User: The target is a plasmid stabilization protein from Gammaproteobacteria.

Target sequence: MQIRYEKKLLKDIKKLNNDKLKQKLKTIFELFETQNTMETIQNIKKLKSHENYYRLKISDYRLGFHYQNNIITIIRILHRKDIYKKFP

Starting nanobody, numbered sequentially along the chain: QVQLVESGGGSVQAGGSLRLSCAASGYTIDDRIMAWFRQAPGKGDERVAVILPVLGATNYADSVKGRFTISQDNAKNTVYLQMNSLKPEDTALYYCASGDVTRLTGEPENWGQGTQVTVSS

Folding the sequences together gives this model.
């Protein structure tokens, strides 16, 4: 899969004060590149109200992304209590 | 002003190696998405490698996986492309870019002038 990042993601990452979470994000972003389909990736839920939008659970955080035509665009990394209000 | 200056291009035989440098000024690379692109004769631009310096996350085009490595040196505000096992089809103008990727599409905001890489068989 081809990976893309949005500017909001950079701001979200800079607000994180958890080095273990940042290391997990790095691993996940690099893992996305190696996958041929989204269905091989665990802890993903598709958003019902928005076509081609997904979230991935990482402890208390959620990674919000869009996936279409073999392109994954990573948009937000937010606490679970914030993701439903601020993502997409 | 924002500038990207590439260096390290040249001519090498197939199987050889080159290391490209992209020195950035006007911003810190941690605030951006950094990429290497190439343009071969008669072809459009290809995004070869991406780095997200704030995490050190890297991604590669299928055509260069296992042969090229993108890296960073934050102290020098510089991004590198180590190119190993070079092939004639890697012949291109290589340029670095930085920018904001929009939600569904993204175009780099800043481009360097590029450095020529020529690989002979």
């Amino acid at each position: 899969m081809q990976i893309r990042y949005e500017k909001k993601l950079l701001k979200d990452i800079k607000k994180l004060n958890n080095d273990k979470l940042k290391q997990k994000l790095k691993t996940i972003f690099e893992l996305f590149e190696t996958q041929n389909t989204m269905e091989t990736i665990q802890n993903i839920k598709k958003l019902k109200s928005h076509e081609n939008y997904y979230r991935l659970k990482i402890s208390d955080y959620r990674l919000g992304f869009h996936y279409q035509n073999n392109i994954i665009t990573i948009i937000r990394i937010l606490h679970r209590k914030d993701i439903y209000k601020k993502f997409p | 002003q924002v500038q990207l200056v590439e260096s390290g291009g040249g001519s090498v035989q197939a199987g050889g190696s080159l290391r490209l440098s992209c020195a950035a000024s006007g911003y810190t690379i941690d605030d951006r998405i950094m990429a290497w692109f190439r343009q071969a004769p008669g072809k459009g631009d290809e995004r070869v490698a991406v780095i997200l310096p704030v995490l050190g996350a890297t991604n590669y085009a299928d055509s260069v996986k296992g042969r090229f490595t993108i890296s960073q040196d934050n102290a020098k505000n510089t991004v590198y492309l180590q190119m190993n096992s070079l092939k004639p089809e890697d012949t291109a103008l290589y340029y670095c870019a930085s920018g904001d990727v929009t939600r569904l599409t993204g175009e780099p905001e800043n481009w360097g002038q590029g450095t020529q890489v020529t690989v002979s068989s």

Expert: All structures and binding effects discussed here come from computation rather than measurement.

User: Say we engineer A57E and R103I into the binder. Gain, loss, or no real change?

Expert: A large predicted loss. The variant has no reliable placement on the target. In CDR2, A57 lies against target K26 and F29, while R103 in CDR3 has no stable partner. Glutamate may be too large or too close to target E30, but either swap could be responsible.

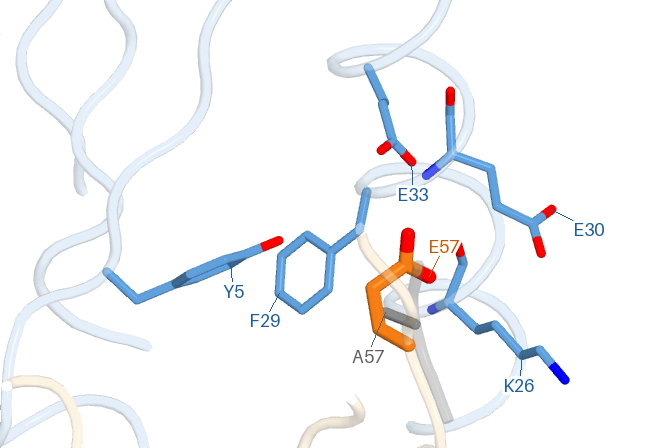
A57E near target K26, F29 and E30, with the old side chain gray, the new one orange and target residues blue. Dashes in these pictures mark polar contacts in a single prediction; the discussion ignores those that don't recur across predictions.

User: Do D31L, D100N and R103M reduce the binder's affinity?

Expert: Yes, sharply in the prediction. No convincing complex forms. The swaps remove CDR1's salt bridge from D31 to target K14 and neutralize D100, which rests against target K7. Losing acids beside these lysines may matter, though R103 changes too.

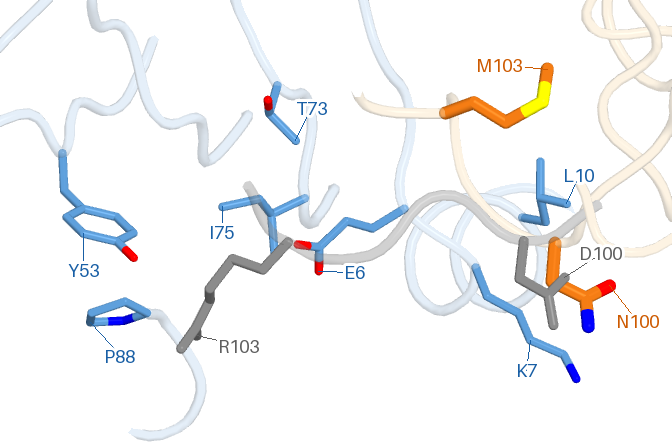
R103M and D100N, laid onto the parent's pose, with target E6, K7 and L10.

User: Can a variant with L52F, D100E and L104V out-bind the parent sequence?

Expert: No, it is predicted to fall short. L52 in CDR2 sits against target Y5, L10 and F29, whereas F52 meets I3, Y5 and E33. Binder E100 only grazes target K7, and V104, like the leucine, only brushes target R4. The binder shifts and loses its salt bridge to target K14, perhaps to accommodate the bulky ring.

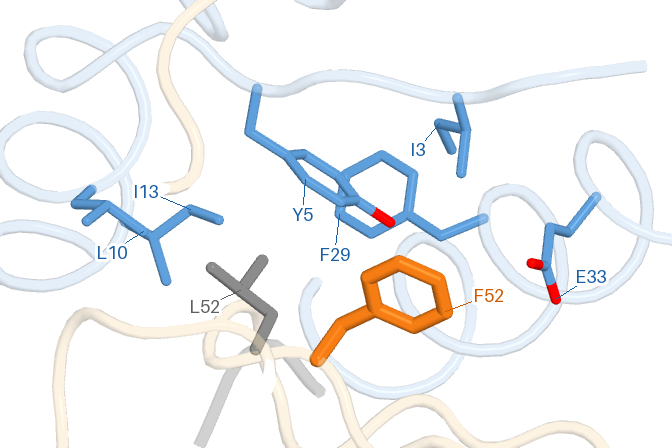
L52F with target I3, Y5, L10, F29 and E33.

User: Suppose we introduce N59L and L104I. Which way does binding go?

Expert: Down, by the prediction. N59 in CDR2 touches target I3 and E33 and hydrogen-bonds to Y5. Leucine cannot form that bond and keeps only E33. Binder I104 reaches target Y5, and V101 gains a backbone bond there, but these apparently do not make up for the losses.

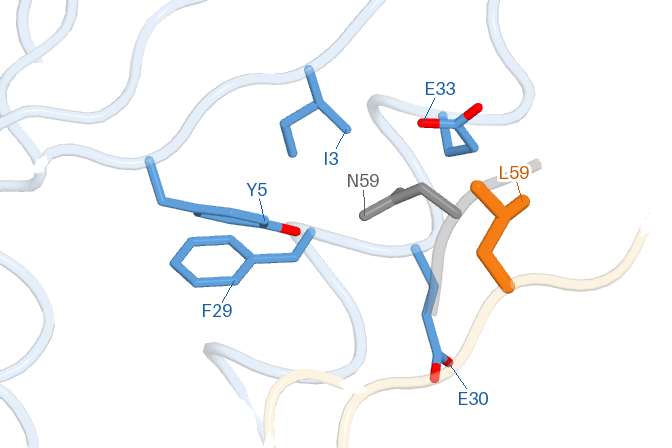
N59L with target I3, Y5 and E33.

User: Do L52I and G56M weaken binding?

Expert: Yes, predicted affinity drops. I52 keeps target Y5 and F29 but loses L10, and M56 merely skims target K26. Binder T58 also loses its backbone hydrogen bond to target E30. Branching at 52 or lost glycine flexibility at 56 could be unsettling CDR2.

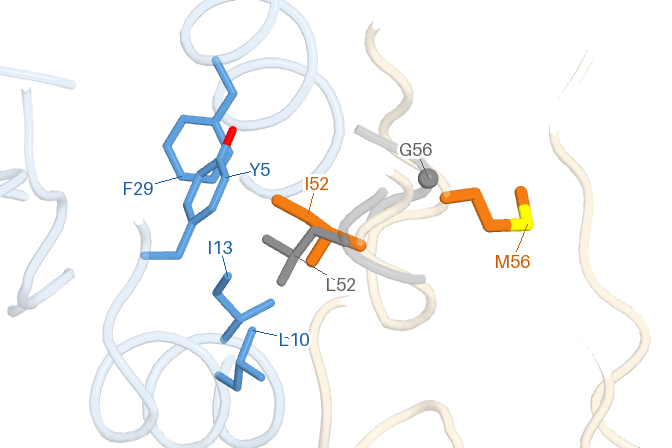
L52I and G56M with target Y5, L10, I13 and F29.

User: Can T58K with L104P beat the parent sequence?

Expert: Yes, it is predicted to, and both swaps carry forward. The contacts do not explain why: K58 keeps the same backbone bond to target E30, and P104 gives up a faint touch on target R4. Lysine may suit the acidic surroundings, or proline may stiffen CDR3.

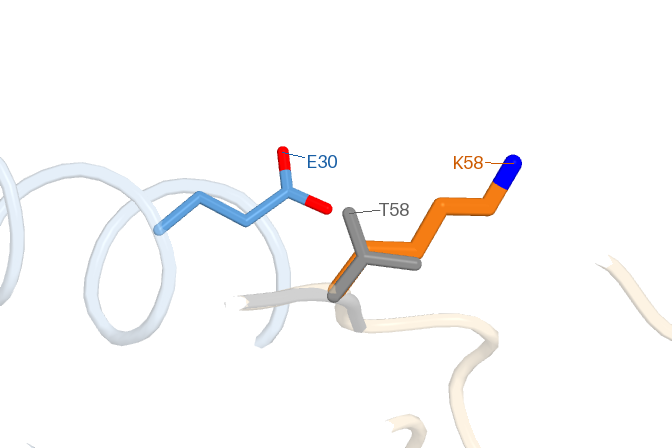
T58K beside target E30.

User: Say we add L55S and T102V. Gain, loss, or no real change?

Expert: A large computed loss, with no dependable binding arrangement. L55 in CDR2 nestles among target I13, K22, L25, K26 and F29, a helical surface of hydrophobic groups and lysine stems. Small, polar serine probably cannot fill that space, although T102 in CDR3, which lies against target R4, loses its hydroxyl at the same time.

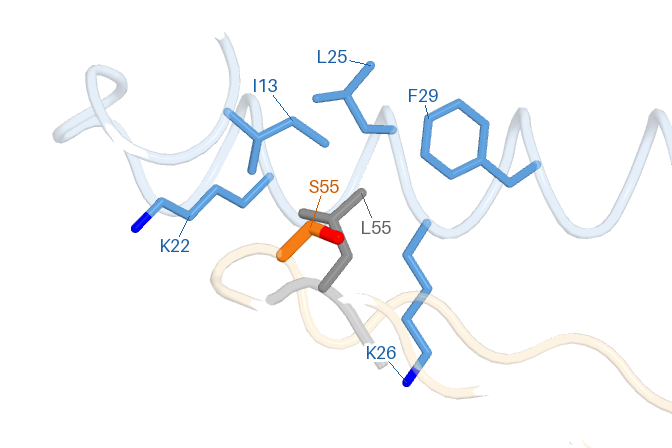
L55S with target I13, K22, L25, K26 and F29.

User: Do G56K and N59T lower affinity?

Expert: Yes, in the model they do. K56 stays as marginal to target K26 and E30 as the glycine. T59 keeps target I3 and E33 but loses the hydrogen bond to Y5, suggesting that a shorter polar side chain cannot stand in for asparagine.

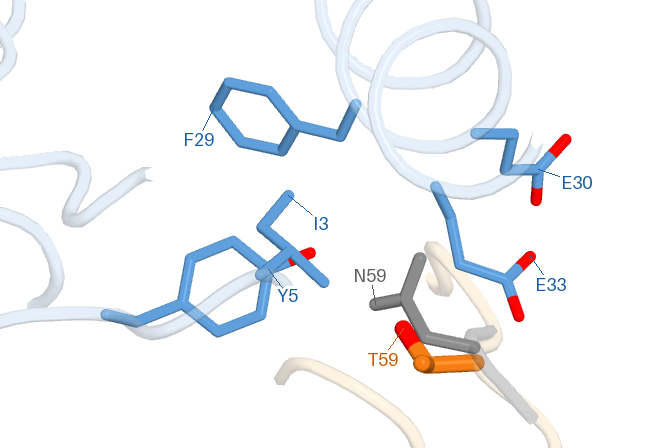
N59T with target I3, Y5 and E33.

User: Can the D31E and A57G variant out-bind the parent sequence?

Expert: Yes, by the prediction it can, and it becomes the parent sequence. E31 trades the salt bridge with target K14 for a light touch on L10, and G57 leaves target F29, only brushing K26 and E30. Meanwhile, binder L52 moves from target Y5 toward E30 and E33, and binder P53 takes up Y5. Glycine may let CDR2 settle differently, but neither swap is tested alone.

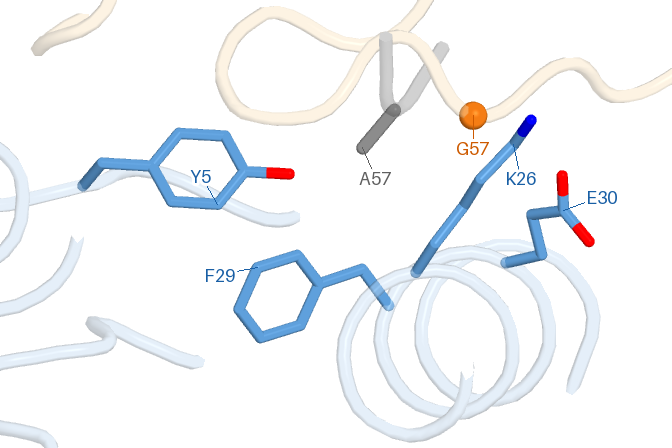
A57G with target Y5, K26, F29 and E30.

User: Suppose we put in L52N and T105V. What happens to binding?

Expert: It is predicted to fall steeply. N52 touches target Y5 in place of F29, E30 and E33. In this parent, CDR3's T105 pairs backbone to backbone with target I3 and also hydrogen-bonds to that residue's backbone and to E33. Valine has a similar shape but no hydroxyl, and here it hardly reaches either. Both loops appear to lose their hold.

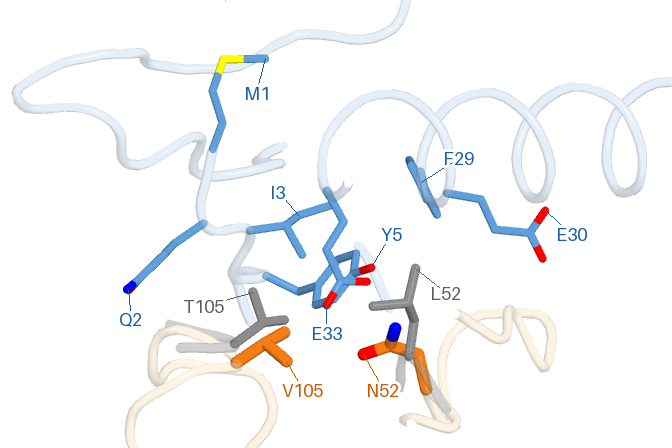
T105V and L52N with target I3, Y5, F29, E30 and E33.

User: Do V50N, G57D and P104L reduce affinity?

Expert: Yes, a large drop is predicted, and no credible pose emerges. Binder V50 only skims target E33, but P104 by now rests against target Q2 and R4. D57 again brings an acid near target E30, so repulsion is plausible, though the swaps cannot be separated.

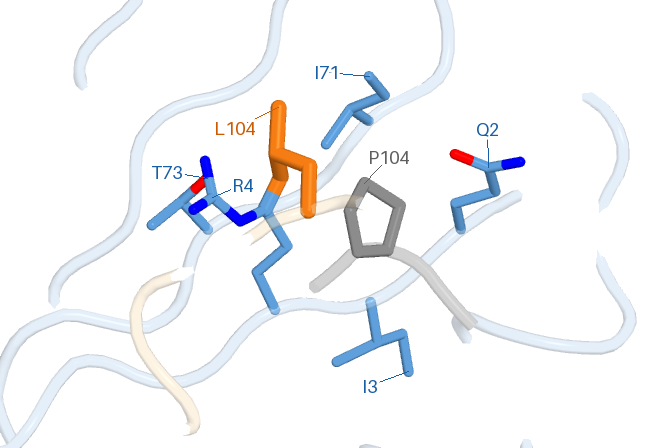
P104L with target Q2, R4 and I71.

User: Can L52I, N59P and E107L together outdo the parent sequence?

Expert: No, they are predicted to fall far short, leaving the binder's placement uncertain. N59 in this parent hydrogen-bonds to target E33 and the backbone of E30, which proline's side chain cannot do. L52's fit against target F29 is also at stake, while binder E107 has only a glancing contact with target Q2.

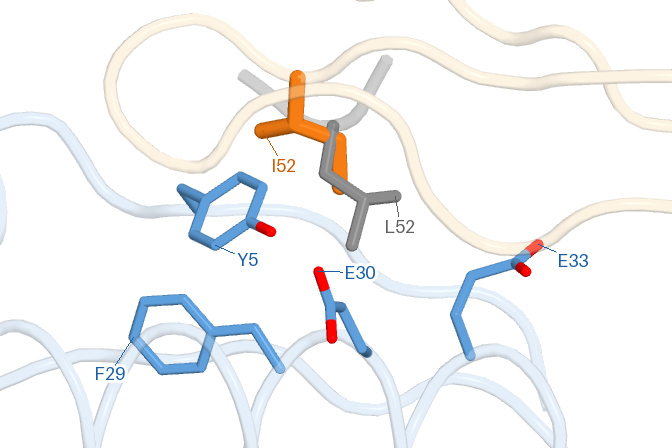
L52I, laid onto the parent's pose, with target Y5, F29, E30 and E33.

User: Say we engineer in G57S and K58A. Gain, loss, or no real change?

Expert: A large predicted loss. S57 reaches target F29, but A58 lacks the backbone bond to target E30, and the binder shifts. Framework R47 loses its salt bridge with target E33 and ends up near the like-charged target R4. Even a small side chain at 57 may displace the loop, or the lysine may be missed.

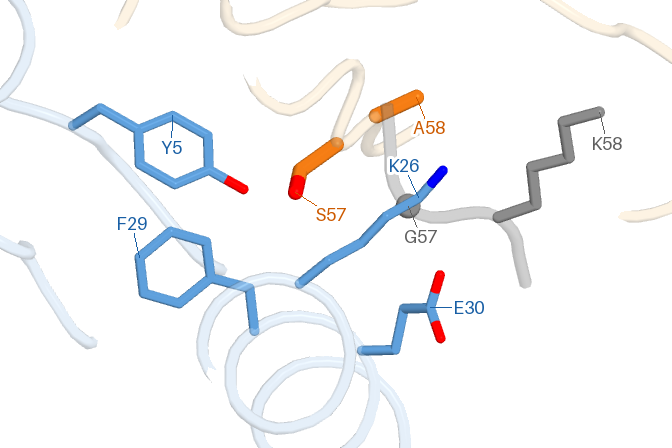
G57S and K58A with target Y5, K26, F29 and E30.

User: Do E31R and P53L weaken binding?

Expert: Yes, greatly according to the model, which finds no trustworthy complex. Binder E31 only grazes target L10, but arginine would bring positive charge toward a lysine-rich stretch. P53 lies against target Y5 and may also hold CDR2 in shape. Either swap could account for the result.

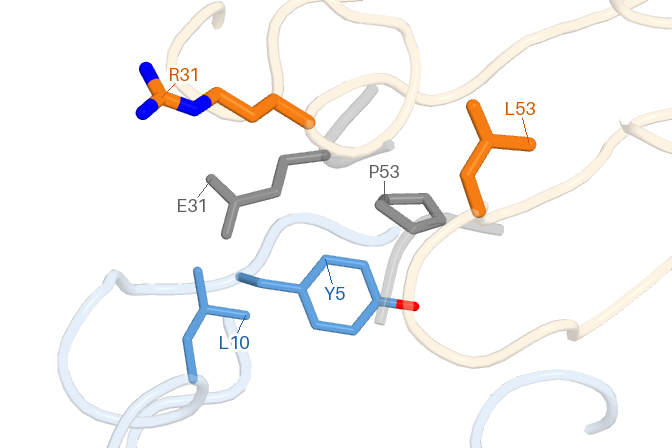
E31R and P53L, laid onto the parent's pose, with target Y5 and L10.

User: Can a variant carrying I33T, G99A and P108Y out-bind the parent sequence?

Expert: Yes, it is expected to, and all three swaps are kept. None of these CDR1 and CDR3 positions touches the target consistently before or after, and binder T105 even loses its hydrogen bond to target E33. The contacts leave the gain unexplained, though an effect on loop shape is possible.

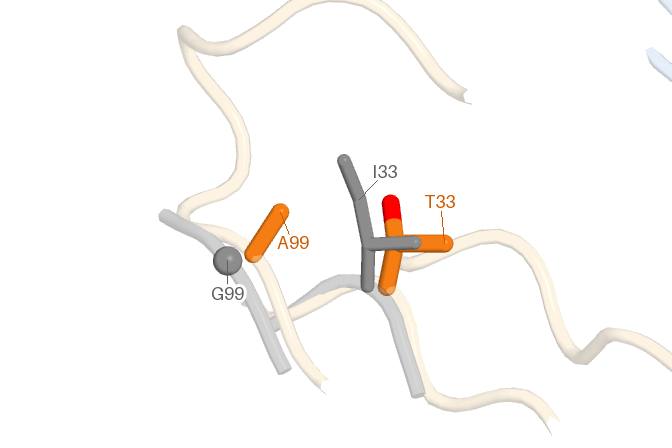
I33T and G99A, with no target residue close enough to be drawn.

User: Suppose we make N59S and T105V. Better, worse, or the same?

Expert: Worse, by the prediction. S59 still hydrogen-bonds to target E33 but loses E30 and T34. V105 keeps the backbone pairing with target I3, yet loses the additional bond to it and the contact with E33. Binder V101 also loses its backbone bond to target Y5, suggesting that CDR3 loosens along the strand.

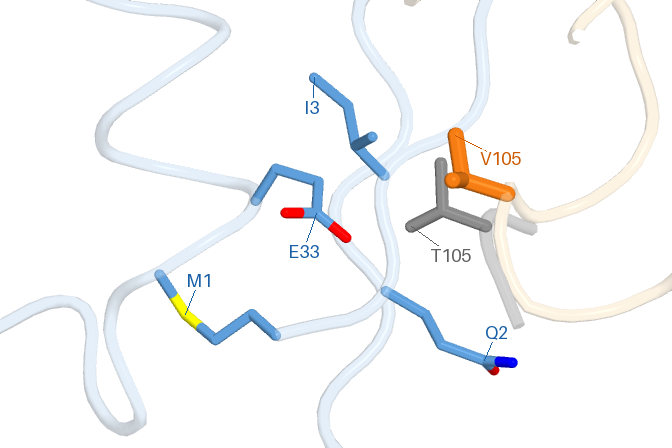
T105V with target M1, Q2, I3 and E33.

User: Which design is best overall?

Expert: The one from round 15, carrying D31E, I33T, A57G, T58K, G99A, L104P and P108Y. It is predicted to bind far better than the start, with a confidently modelled interface.

Final sequence: QVQLVESGGGSVQAGGSLRLSCAASGYTIDERTMAWFRQAPGKGDERVAVILPVLGGKNYADSVKGRFTISQDNAKNTVYLQMNSLKPEDTALYYCASADVTRPTGEYENWGQGTQVTVSS

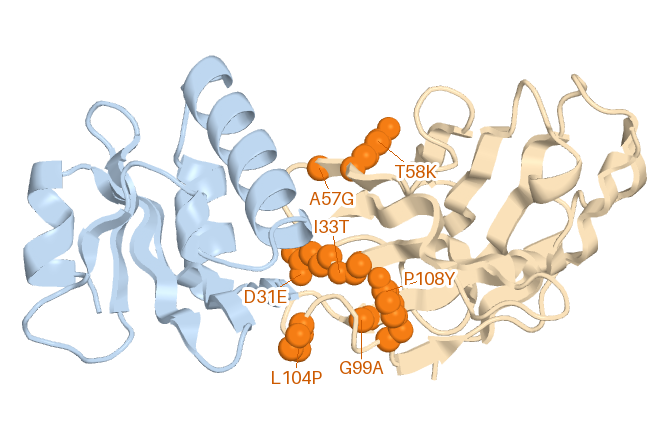
The whole final complex, with the target pale blue, the binder pale orange and side chains that differ from the start as orange spheres.

User: What does this target want from a binder?

Expert: The predictions favor a hydrophobic CDR2 against the target's helices. Binder L55 fills the space around target I13, L25 and F29, V54 meets Y5, L10 and F29, L52 covers F29 and E33, and P53 rests on Y5. Beside this patch, target E30 and E33 suit polar partners: the binder's K58 backbone, N59 amide and R47 positive charge.

They also favor a CDR3 that runs along the target's first strand. Binder V101 and T105 pair with the backbones of target Y5 and I3, T102 hydrogen-bonds to R4, and P104 sits against Q2, R4 and I71.

On the binder, the predictions lean toward glycine at 56 and 57 and threonine at 105. They argue against replacing L52 or N59, a small polar residue at 55, and acids at 57. Because every round combines swaps, these single-position preferences remain inferences.